The surface this binder covers is mostly β-strand, with aromatic and aliphatic side chains lying among charged ones and short loops at the edge. It belongs to a LytTR family transcriptional regulator from Eubacterium ventriosum. All structures and binding effects here are computed estimates that would need confirming by experiment.

Target sequence: MLELKDGRKIIINSIVYTTFSGHYVTIFMSDGEQIQTRSTQKDFEKMMESFGQLIPSFKGVMVNLEQVDGIEEDRFRMKDGEFVPISRRKYGEVKKQYTDFLMKKLMEKEET

The binder is a nanobody, starting from this sequence: EVQLVESGGGLVQAGGSLRLSCVASGITSGYQVRAWYRQPPGNERDWVATIGRFITDYADSVKGRFTVSRDNAKNTLYLQMNSLEPEDTATYYCWDFRNKIWGQGTLVTVSS

Folding the sequences together gives this model.
């Protein structure tokens, strides 16, 4: 559960991706709603990364790895049909983060 | 309930142009990823184009000839088809990734 500065509460797994512009972050929810909150990009990214499933993808955009169906070429294929670019500079790092996330999920499933 | 209605199909001479429309009605919230598909006579439904928030993408067979766009105020998705060829003959369908629904289709016939 993420709590915004204005007291609104958001289920982390319901976040698909976020975008940053100006002084605002837009949070795109799995039900199609958009939630905007004021934050610096640095502060928001640090907070989101602490949950362990949201990572930066490209230019101010973070994706929720729980909402990714796969990687095609240089982009994420999202469960909602969206494609989100992956920064060329960060591609190796982002791909590693995704594969590590998948391996962690597989190991958790086998332990149960 | 979301409904998709395609229109703008018809008979056109090879080399000609058509603009298809897909009007969405019903309760929609937030952004939806939309796509065009087509089904040639006697064949399976093929992907044509997808328009998302970050990436607009096309099948190789239509690149440079077709352009997908949207008018959010009218809840309408467009497909501009130029330099039409007989092989473009098909029923064209609109797809909504969030609601997982098809329109009823609009027939395009390209004569030589």
């Amino acid at each position: 559960m993420l709590e915004l500065k204005d007291g609104r509460k958001i289920i982390i797994n319901s976040i698909v991706y976020t975008t940053f512009s100006g002084h605002y972050v837009t949070i795109f929810m799995s039900d199609g709603e958009q939630i905007q909150t004021r934050s610096t990009q640095k502060d928001f990214e640090k907070m989101m990364e602490s949950f362990g499933q949201l990572i930066p993808s490209f230019k101010g955009v973070m994706v929720n790895l729980e909402q990714v169906d796969g990687i095609e070429e240089d982009r994420f294929r999202m469960k909602d049909g969206e494609f989100v670019p992956i920064s060329r500079r960060k591609y190796g790092e982002v791909k590693k983060q995704y594969t590590d996330f998948l391996m962690k999920k597989l190991m958790e499933k086998e332990e149960t | 309930e979301v409904q998709l209605v395609e229109s703008g199909g018809g008979l056109v001479q090879a080399g000609g142009s058509l603009r298809l429309s897909c009007v969405a009605s019903g309760i929609t919230s937030g952004y939806q990823v939309r796509a065009w598909y087509r089904q040639p006579p006697g064949n399976e439904r093929d992907w044509v184009a997808t328009i998302g928030r970050f990436i607009t993408d096309y099948a190789d067979s239509v690149k440079g000839r077709f352009t997908v766009s949207r008018d959010n105020a009218k809840n309408t998705l467009y497909l501009q088809m130029n330099s039409l060829e007989p092989e473009d003959t098909a029923t064209y369908y609109c797809w909504d990734f969030r609601n997982k629904i098809w329109g009823q289709g609009t027939l395009v016939t390209v004569s030589s």

Numbering is sequential along each chain, not by an antibody scheme. Each variant makes substitutions in the reference, the best binder so far.

## Variant 1

Would p.Gly30Ala in CDR1, with p.Phe54Leu and p.Ile55Arg in CDR2, mature affinity?

Prediction: No, it erodes affinity sharply.

Binder Gly30 only grazes the target, but Phe54 lies against target Tyr17, Thr19, Phe58, Val61, Glu82, Val84 and Pro85, and Ile55 against target Arg75, Phe83 and Pro85. The variant has no reliable pose. Shrinking the ring and placing a positive charge near target Arg75 are both plausible costs.

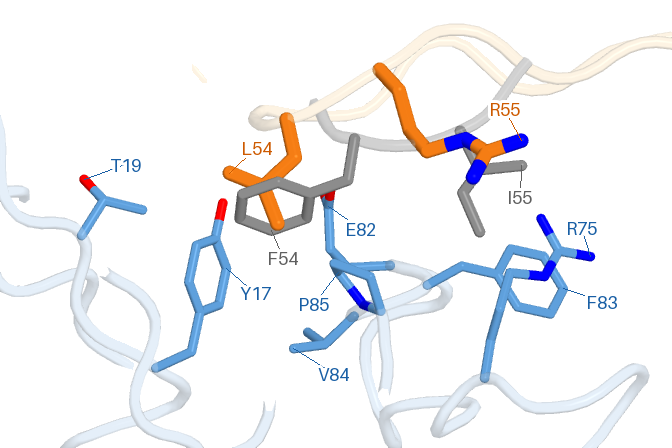
Substitutions p.Phe54Leu and p.Ile55Arg near target Tyr17, Arg75 and Pro85, with old side chains gray, new ones orange and target residues blue. Here and below, any dashes link polar atoms that lie close in one sampled model; only those that persist from model to model count as bonds in the text.

## Variant 2

How do p.Ser29Phe and p.Gln32Arg in CDR1, with p.Ile55Ala, affect complex formation?

Prediction: Complex formation is disfavoured.

Binder Ser29 and Gln32 make little steady contact in the reference. Alanine at 55 would offer less surface to target Phe83 and Pro85, but the pose is uncertain and the three effects cannot be separated.

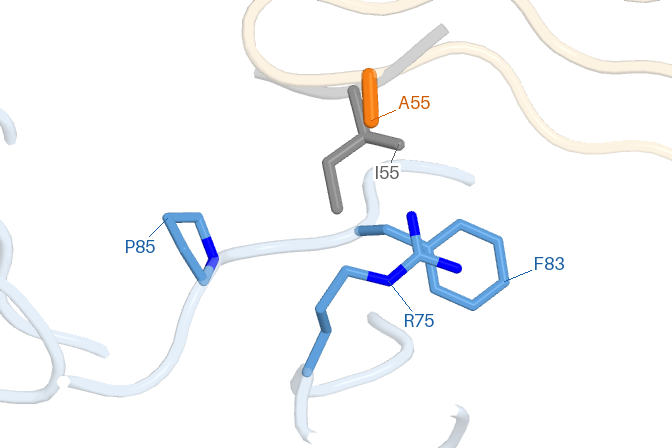
Substitution p.Ile55Ala beside target Arg75, Phe83 and Pro85.

## Variant 3

With p.Arg53Gln in CDR2, and p.Phe97Thr and p.Arg98Asn in CDR3, is the binder better, worse or equivalent?

Prediction: Roughly equivalent, so the reference stays.

Binder Gln53 loses arginine's hydrogen bond to target Tyr17 but still lies against target Tyr17 and Phe28. Thr97 trades contact with target Gly81 for a hydrogen bond to the target's Asp80 backbone. Asn98 keeps target Gly32 and releases Asp31, while binder Phe54 loses touch with target Glu82. Gains and losses may cancel.

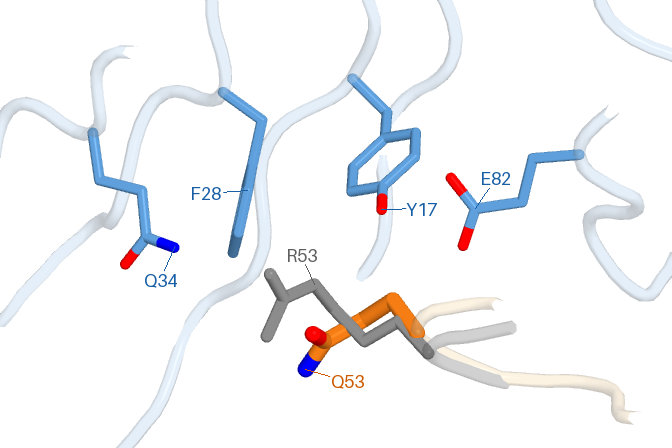
Substitution p.Arg53Gln among target Tyr17, Phe28 and Glu82.

## Variant 4

Does p.Arg98Tyr count as affinity-maturing?

Prediction: No, affinity stays about flat.

Binder Arg98 rests on the target's Asp31–Gly32 loop, whereas tyrosine touches only Gly32. Binder Val33 also leaves target Gly81, and Phe54 loses its backbone hydrogen bond to target Glu82. These contacts appear dispensable here.

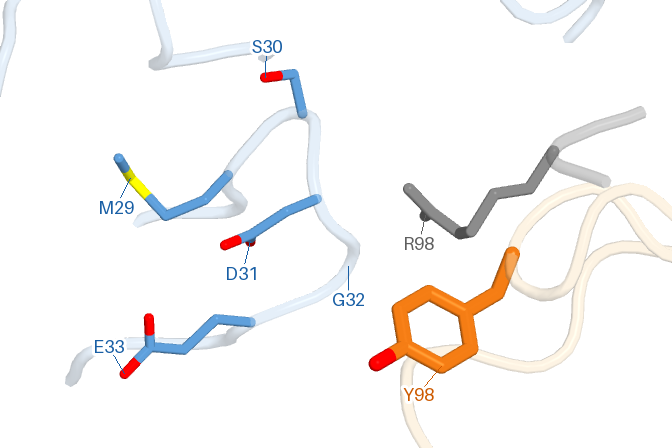
Substitution p.Arg98Tyr beside the target stretch from Met29 to Glu33.

## Variant 5

What does p.Arg98His do to complex formation?

Prediction: It leaves it essentially unaffected.

Histidine keeps arginine's contacts with target Asp31 and Gly32. Since it is shorter and mostly uncharged, this reference seems to need neither length nor positive charge at binder position 98.

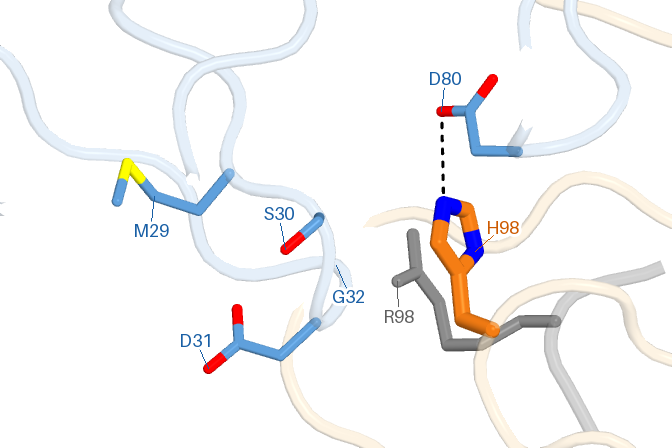
Substitution p.Arg98His near target Asp31, Gly32 and Asp80.

## Variant 6

Do p.Gly52Ser and p.Phe54Asn, both in CDR2, give a better, worse or equivalent binder?

Prediction: A worse binder.

No dependable pose emerges. Asparagine is small and polar, probably a poor match for the largely hydrophobic patch under binder Phe54. Serine also adds bulk where binder Gly52 just brushes target Glu82, so either could contribute.

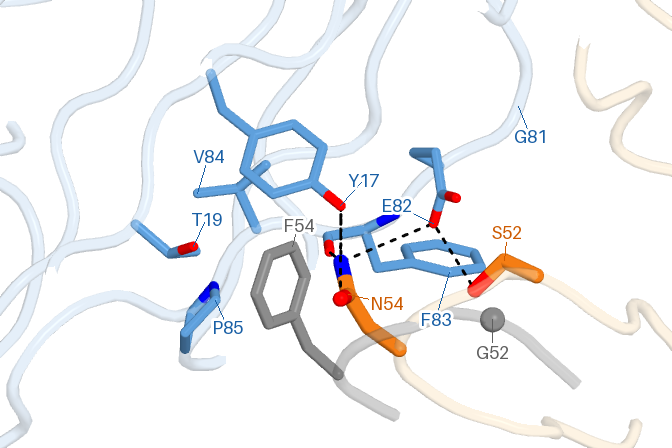
Substitutions p.Phe54Asn and p.Gly52Ser near target Tyr17, Glu82 and Val84.

## Variant 7

Would p.Ile55Tyr with p.Asp57Trp, again in CDR2, mature affinity?

Prediction: No, it erodes affinity.

In the reference, both binder residues meet target Arg75, Ile55 by packing and Asp57 through a salt bridge. Tryptophan cannot supply that negative charge, and two large rings may crowd the site, though the variant's placement is unresolved.

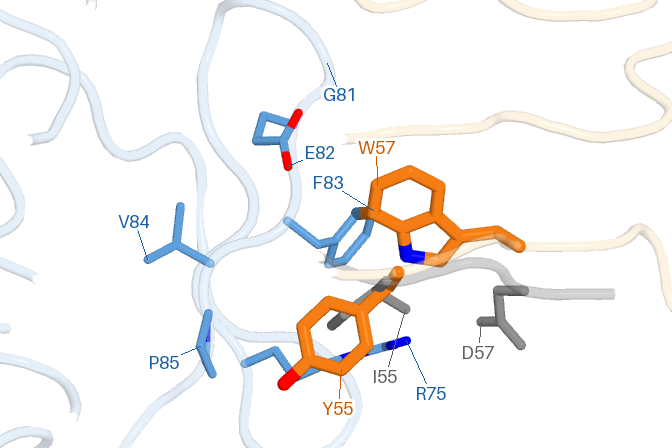
Substitutions p.Ile55Tyr and p.Asp57Trp near target Arg75, Phe83 and Pro85.

## Variant 8

How does p.Phe97Tyr affect complex formation?

Prediction: Complex formation is favoured, and this becomes the reference.

With one added hydroxyl, the binder's ring shifts its contacts from target Asp80 and Gly81 to Gly81 and Phe83. Packing between aromatic side chains may explain the gain. Binder Phe54 loses its backbone bond to target Glu82. Binder Arg98 now hydrogen-bonds to the backbone of target Ser30 and Asp31 and forms a salt bridge with Asp80.

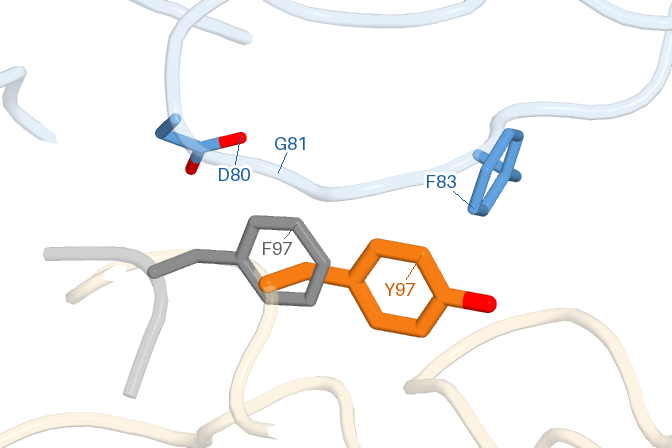
Substitution p.Phe97Tyr beside target Asp80, Gly81 and Phe83.

## Variant 9

Is the binder better, worse or equivalent with p.Phe54Gly, p.Ile55Phe and p.Arg98Asn?

Prediction: Much worse.

Glycine removes the binder's most widely connected side chain, and a ring next door evidently does not rescue the combination. Asn98 also lacks the charge to pair with target Asp80. Without a trustworthy pose, these remain inferences.

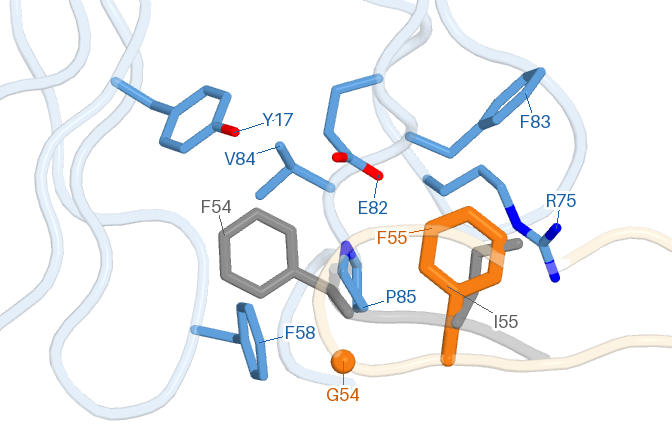
Substitutions p.Phe54Gly and p.Ile55Phe, overlaid on the earlier design's pose, near target Tyr17, Phe58 and Phe83.

## Variant 10

Is p.Tyr31Leu in CDR1, with p.Arg53Lys and p.Phe54Gly, affinity-maturing?

Prediction: No, affinity falls steeply.

Binder Tyr31 only skims target Gln34 and Glu82, and lysine keeps the charge at 53. Again the model cannot place the binder with confidence. The missing Phe54 ring, shared with the previous variant, is the likeliest cause, although it is not tested alone.

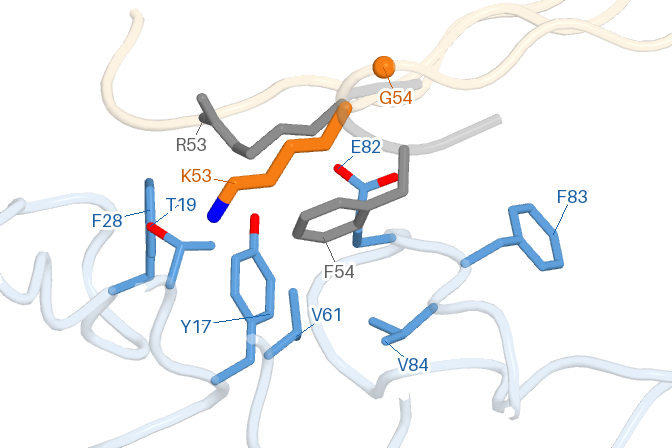
Substitutions p.Phe54Gly and p.Arg53Lys, overlaid on the earlier design's pose, near target Tyr17, Phe28 and Val61.

## Variant 11

What happens to complex formation with p.Arg53Leu and p.Ile55Val?

Prediction: It is strongly disfavoured.

Binder Leu53 keeps target Tyr17 and Phe28 and adds packing on Glu82, but cannot hydrogen-bond to Tyr17. Val55 still touches target Phe83 and Pro85. Further away, binder Tyr97 loses target Phe83. These modest changes do not fully explain so large a drop.

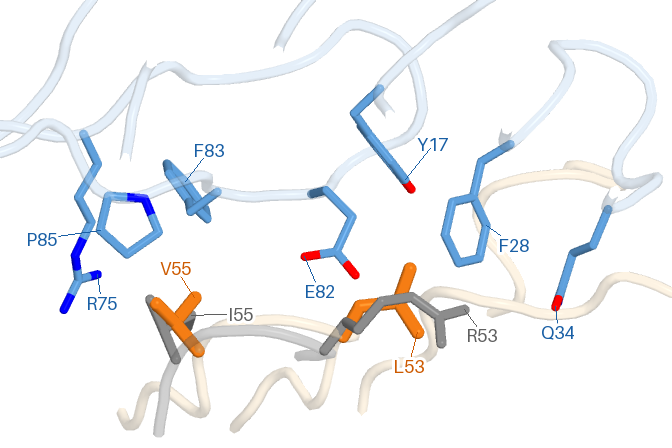
Substitutions p.Arg53Leu and p.Ile55Val near target Tyr17, Phe28, Phe83 and Pro85.

## Variant 12

Is p.Arg53Leu alone better, worse or equivalent?

Prediction: A worse binder.

The hydrogen bond to target Tyr17 goes, binder Tyr97 again leaves target Phe83, and binder Asp57 approaches the like-charged target Glu73. Since glutamine at 53 gave up that bond in a roughly neutral variant, the indirect shifts may matter more. The milder drop suggests Val55 adds to the cost in the previous variant.

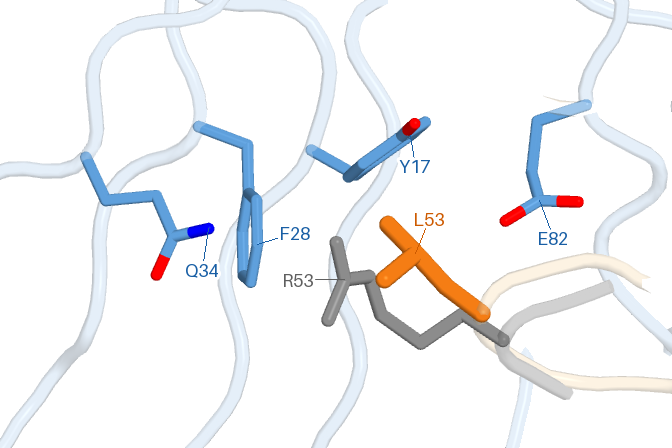
Substitution p.Arg53Leu among target Tyr17, Phe28 and Glu82.

## Variant 13

Would p.Phe54Leu with p.Arg98Lys mature affinity?

Prediction: No, it erodes affinity.

Binder Leu54 holds target Tyr17, Val84 and Pro85 but misses Thr19, Phe58, Val61 and Glu82, suggesting that hydrophobicity without the ring's reach is insufficient. Lys98 merely rests on target Asp80, losing the salt bridge and the bonds to the target backbone. Binder Arg53 also loses its bond to target Tyr17, so the cost may be shared.

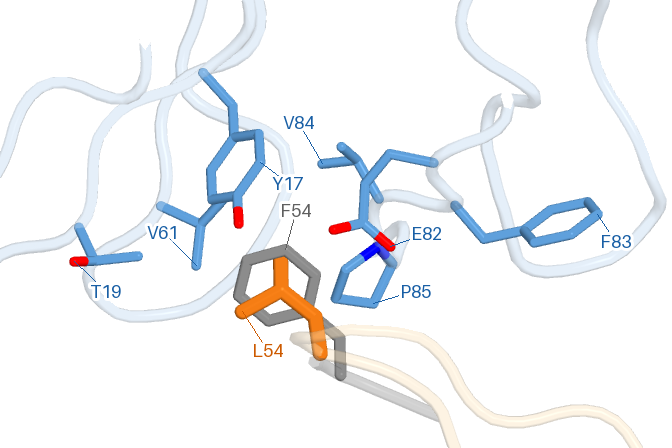
Substitution p.Phe54Leu near target Tyr17, Thr19, Val61, Val84 and Pro85.

## Variant 14

How does p.Val33Ala in CDR1, together with p.Arg53Leu and p.Ile55Val, affect complex formation?

Prediction: Complex formation is favoured, and all three substitutions enter the reference.

Binder Ala33 keeps target Glu82 but releases Gly81. Leu53 lies against target Tyr17, Phe28 and Glu82, Val55 reaches target Arg75 as well as Phe83 and Pro85, and Tyr97 retains target Phe83.

Only Ala33 distinguishes this from variant 11, so it accounts for the reversal in this background. Perhaps the smaller side chain lets the neighbouring loops settle against the target strand.

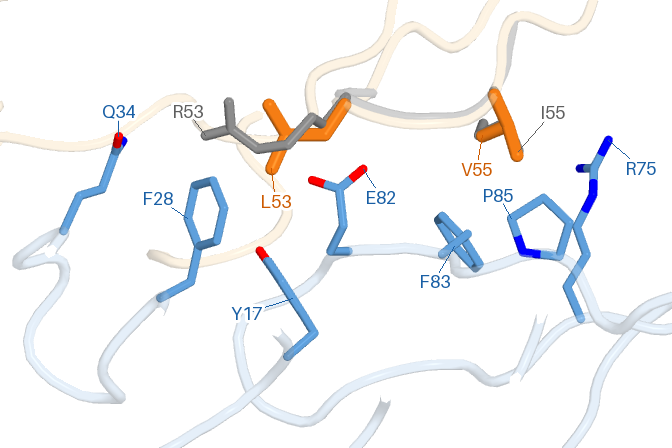
Substitutions p.Arg53Leu and p.Ile55Val near target Tyr17, Phe28, Arg75 and Pro85.

## Variant 15

Do p.Ser29Asn, p.Ala33His and p.Leu53Arg make a better, worse or equivalent binder?

Prediction: A much worse binder.

Binder Arg53 regains its hydrogen bond to target Tyr17, and Asn29 bonds to the backbone of target Asp31 in place of Gly32. His33 covers target Gly81 and Glu82, while binder Tyr97 loses both Gly81 and Phe83. Bulk at 33 may displace that tyrosine, and a new bond from binder Tyr31 to target Asp80 does not appear to compensate.

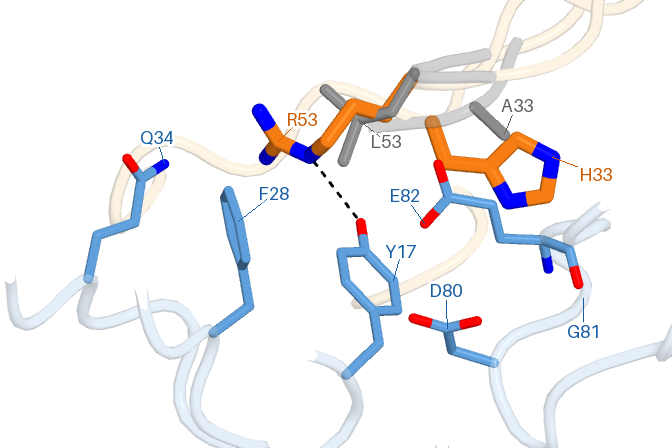
Substitutions p.Leu53Arg and p.Ala33His near target Tyr17, Phe28, Gly81 and Glu82.

## Variant 16

Would p.Ser29Ala with p.Gly30Ser mature affinity?

Prediction: Yes, it matures affinity, and both are kept.

Binder Ala29 packs against target Gly32 where serine made a hydrogen bond, and binder Ser30, like glycine, makes no lasting contact. Their neighbours gain: binder Tyr31 meets target Phe28 and bonds to the target's Gly32 backbone, while Gln32 settles on target Asp80 as Arg98 leaves it. The pair may reshape CDR1, but neither can be credited alone.

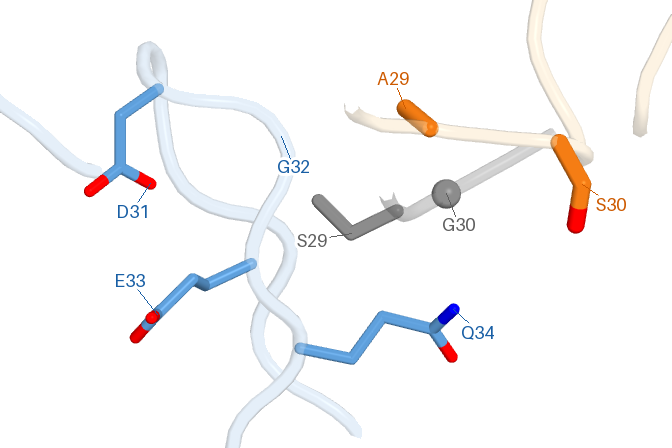
Substitutions p.Ser29Ala and p.Gly30Ser beside the target stretch from Asp31 to Gln34.

## The resulting design

Variant 16 is the best overall, with a confidently modelled interface and much stronger predicted binding than the start. It carries p.Ser29Ala, p.Gly30Ser, p.Val33Ala, p.Arg53Leu, p.Ile55Val and p.Phe97Tyr.

Final sequence: EVQLVESGGGLVQAGGSLRLSCVASGITASYQARAWYRQPPGNERDWVATIGLFVTDYADSVKGRFTVSRDNAKNTLYLQMNSLEPEDTATYYCWDYRNKIWGQGTLVTVSS

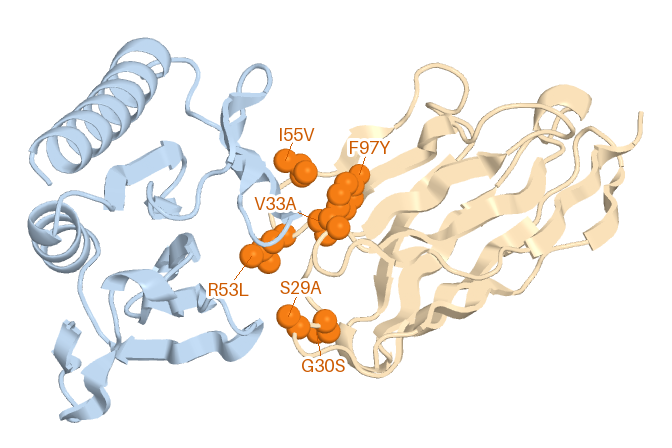
The whole final complex, target pale blue and binder pale orange, with side chains that differ from the start as orange spheres.

## What this target wants

The predictions favour phenylalanine at binder position 54, spanning the patch around target Tyr17, Phe58, Val61 and Val84, and tyrosine at 97, against target Gly81 and Phe83. Leucine at 53 covers target Tyr17 and Phe28, and valine at 55 meets target Arg75 and Pro85, but this pair helps only with the small alanine at 33.

Around that core, the favoured design pairs binder Asp57 with target Arg75. Ala29 and Ser30 accompany a CDR1 in which Tyr31 reaches target Phe28 and Gln32 hydrogen-bonds to target Asp80. Position 98 tolerates variety in the starting design, although arginine remains.

The predictions argue against smaller or polar residues at 54, large or charged ones at 55, losing the acid at 57, and bulk at 33, with the caution that these are all tested in combinations.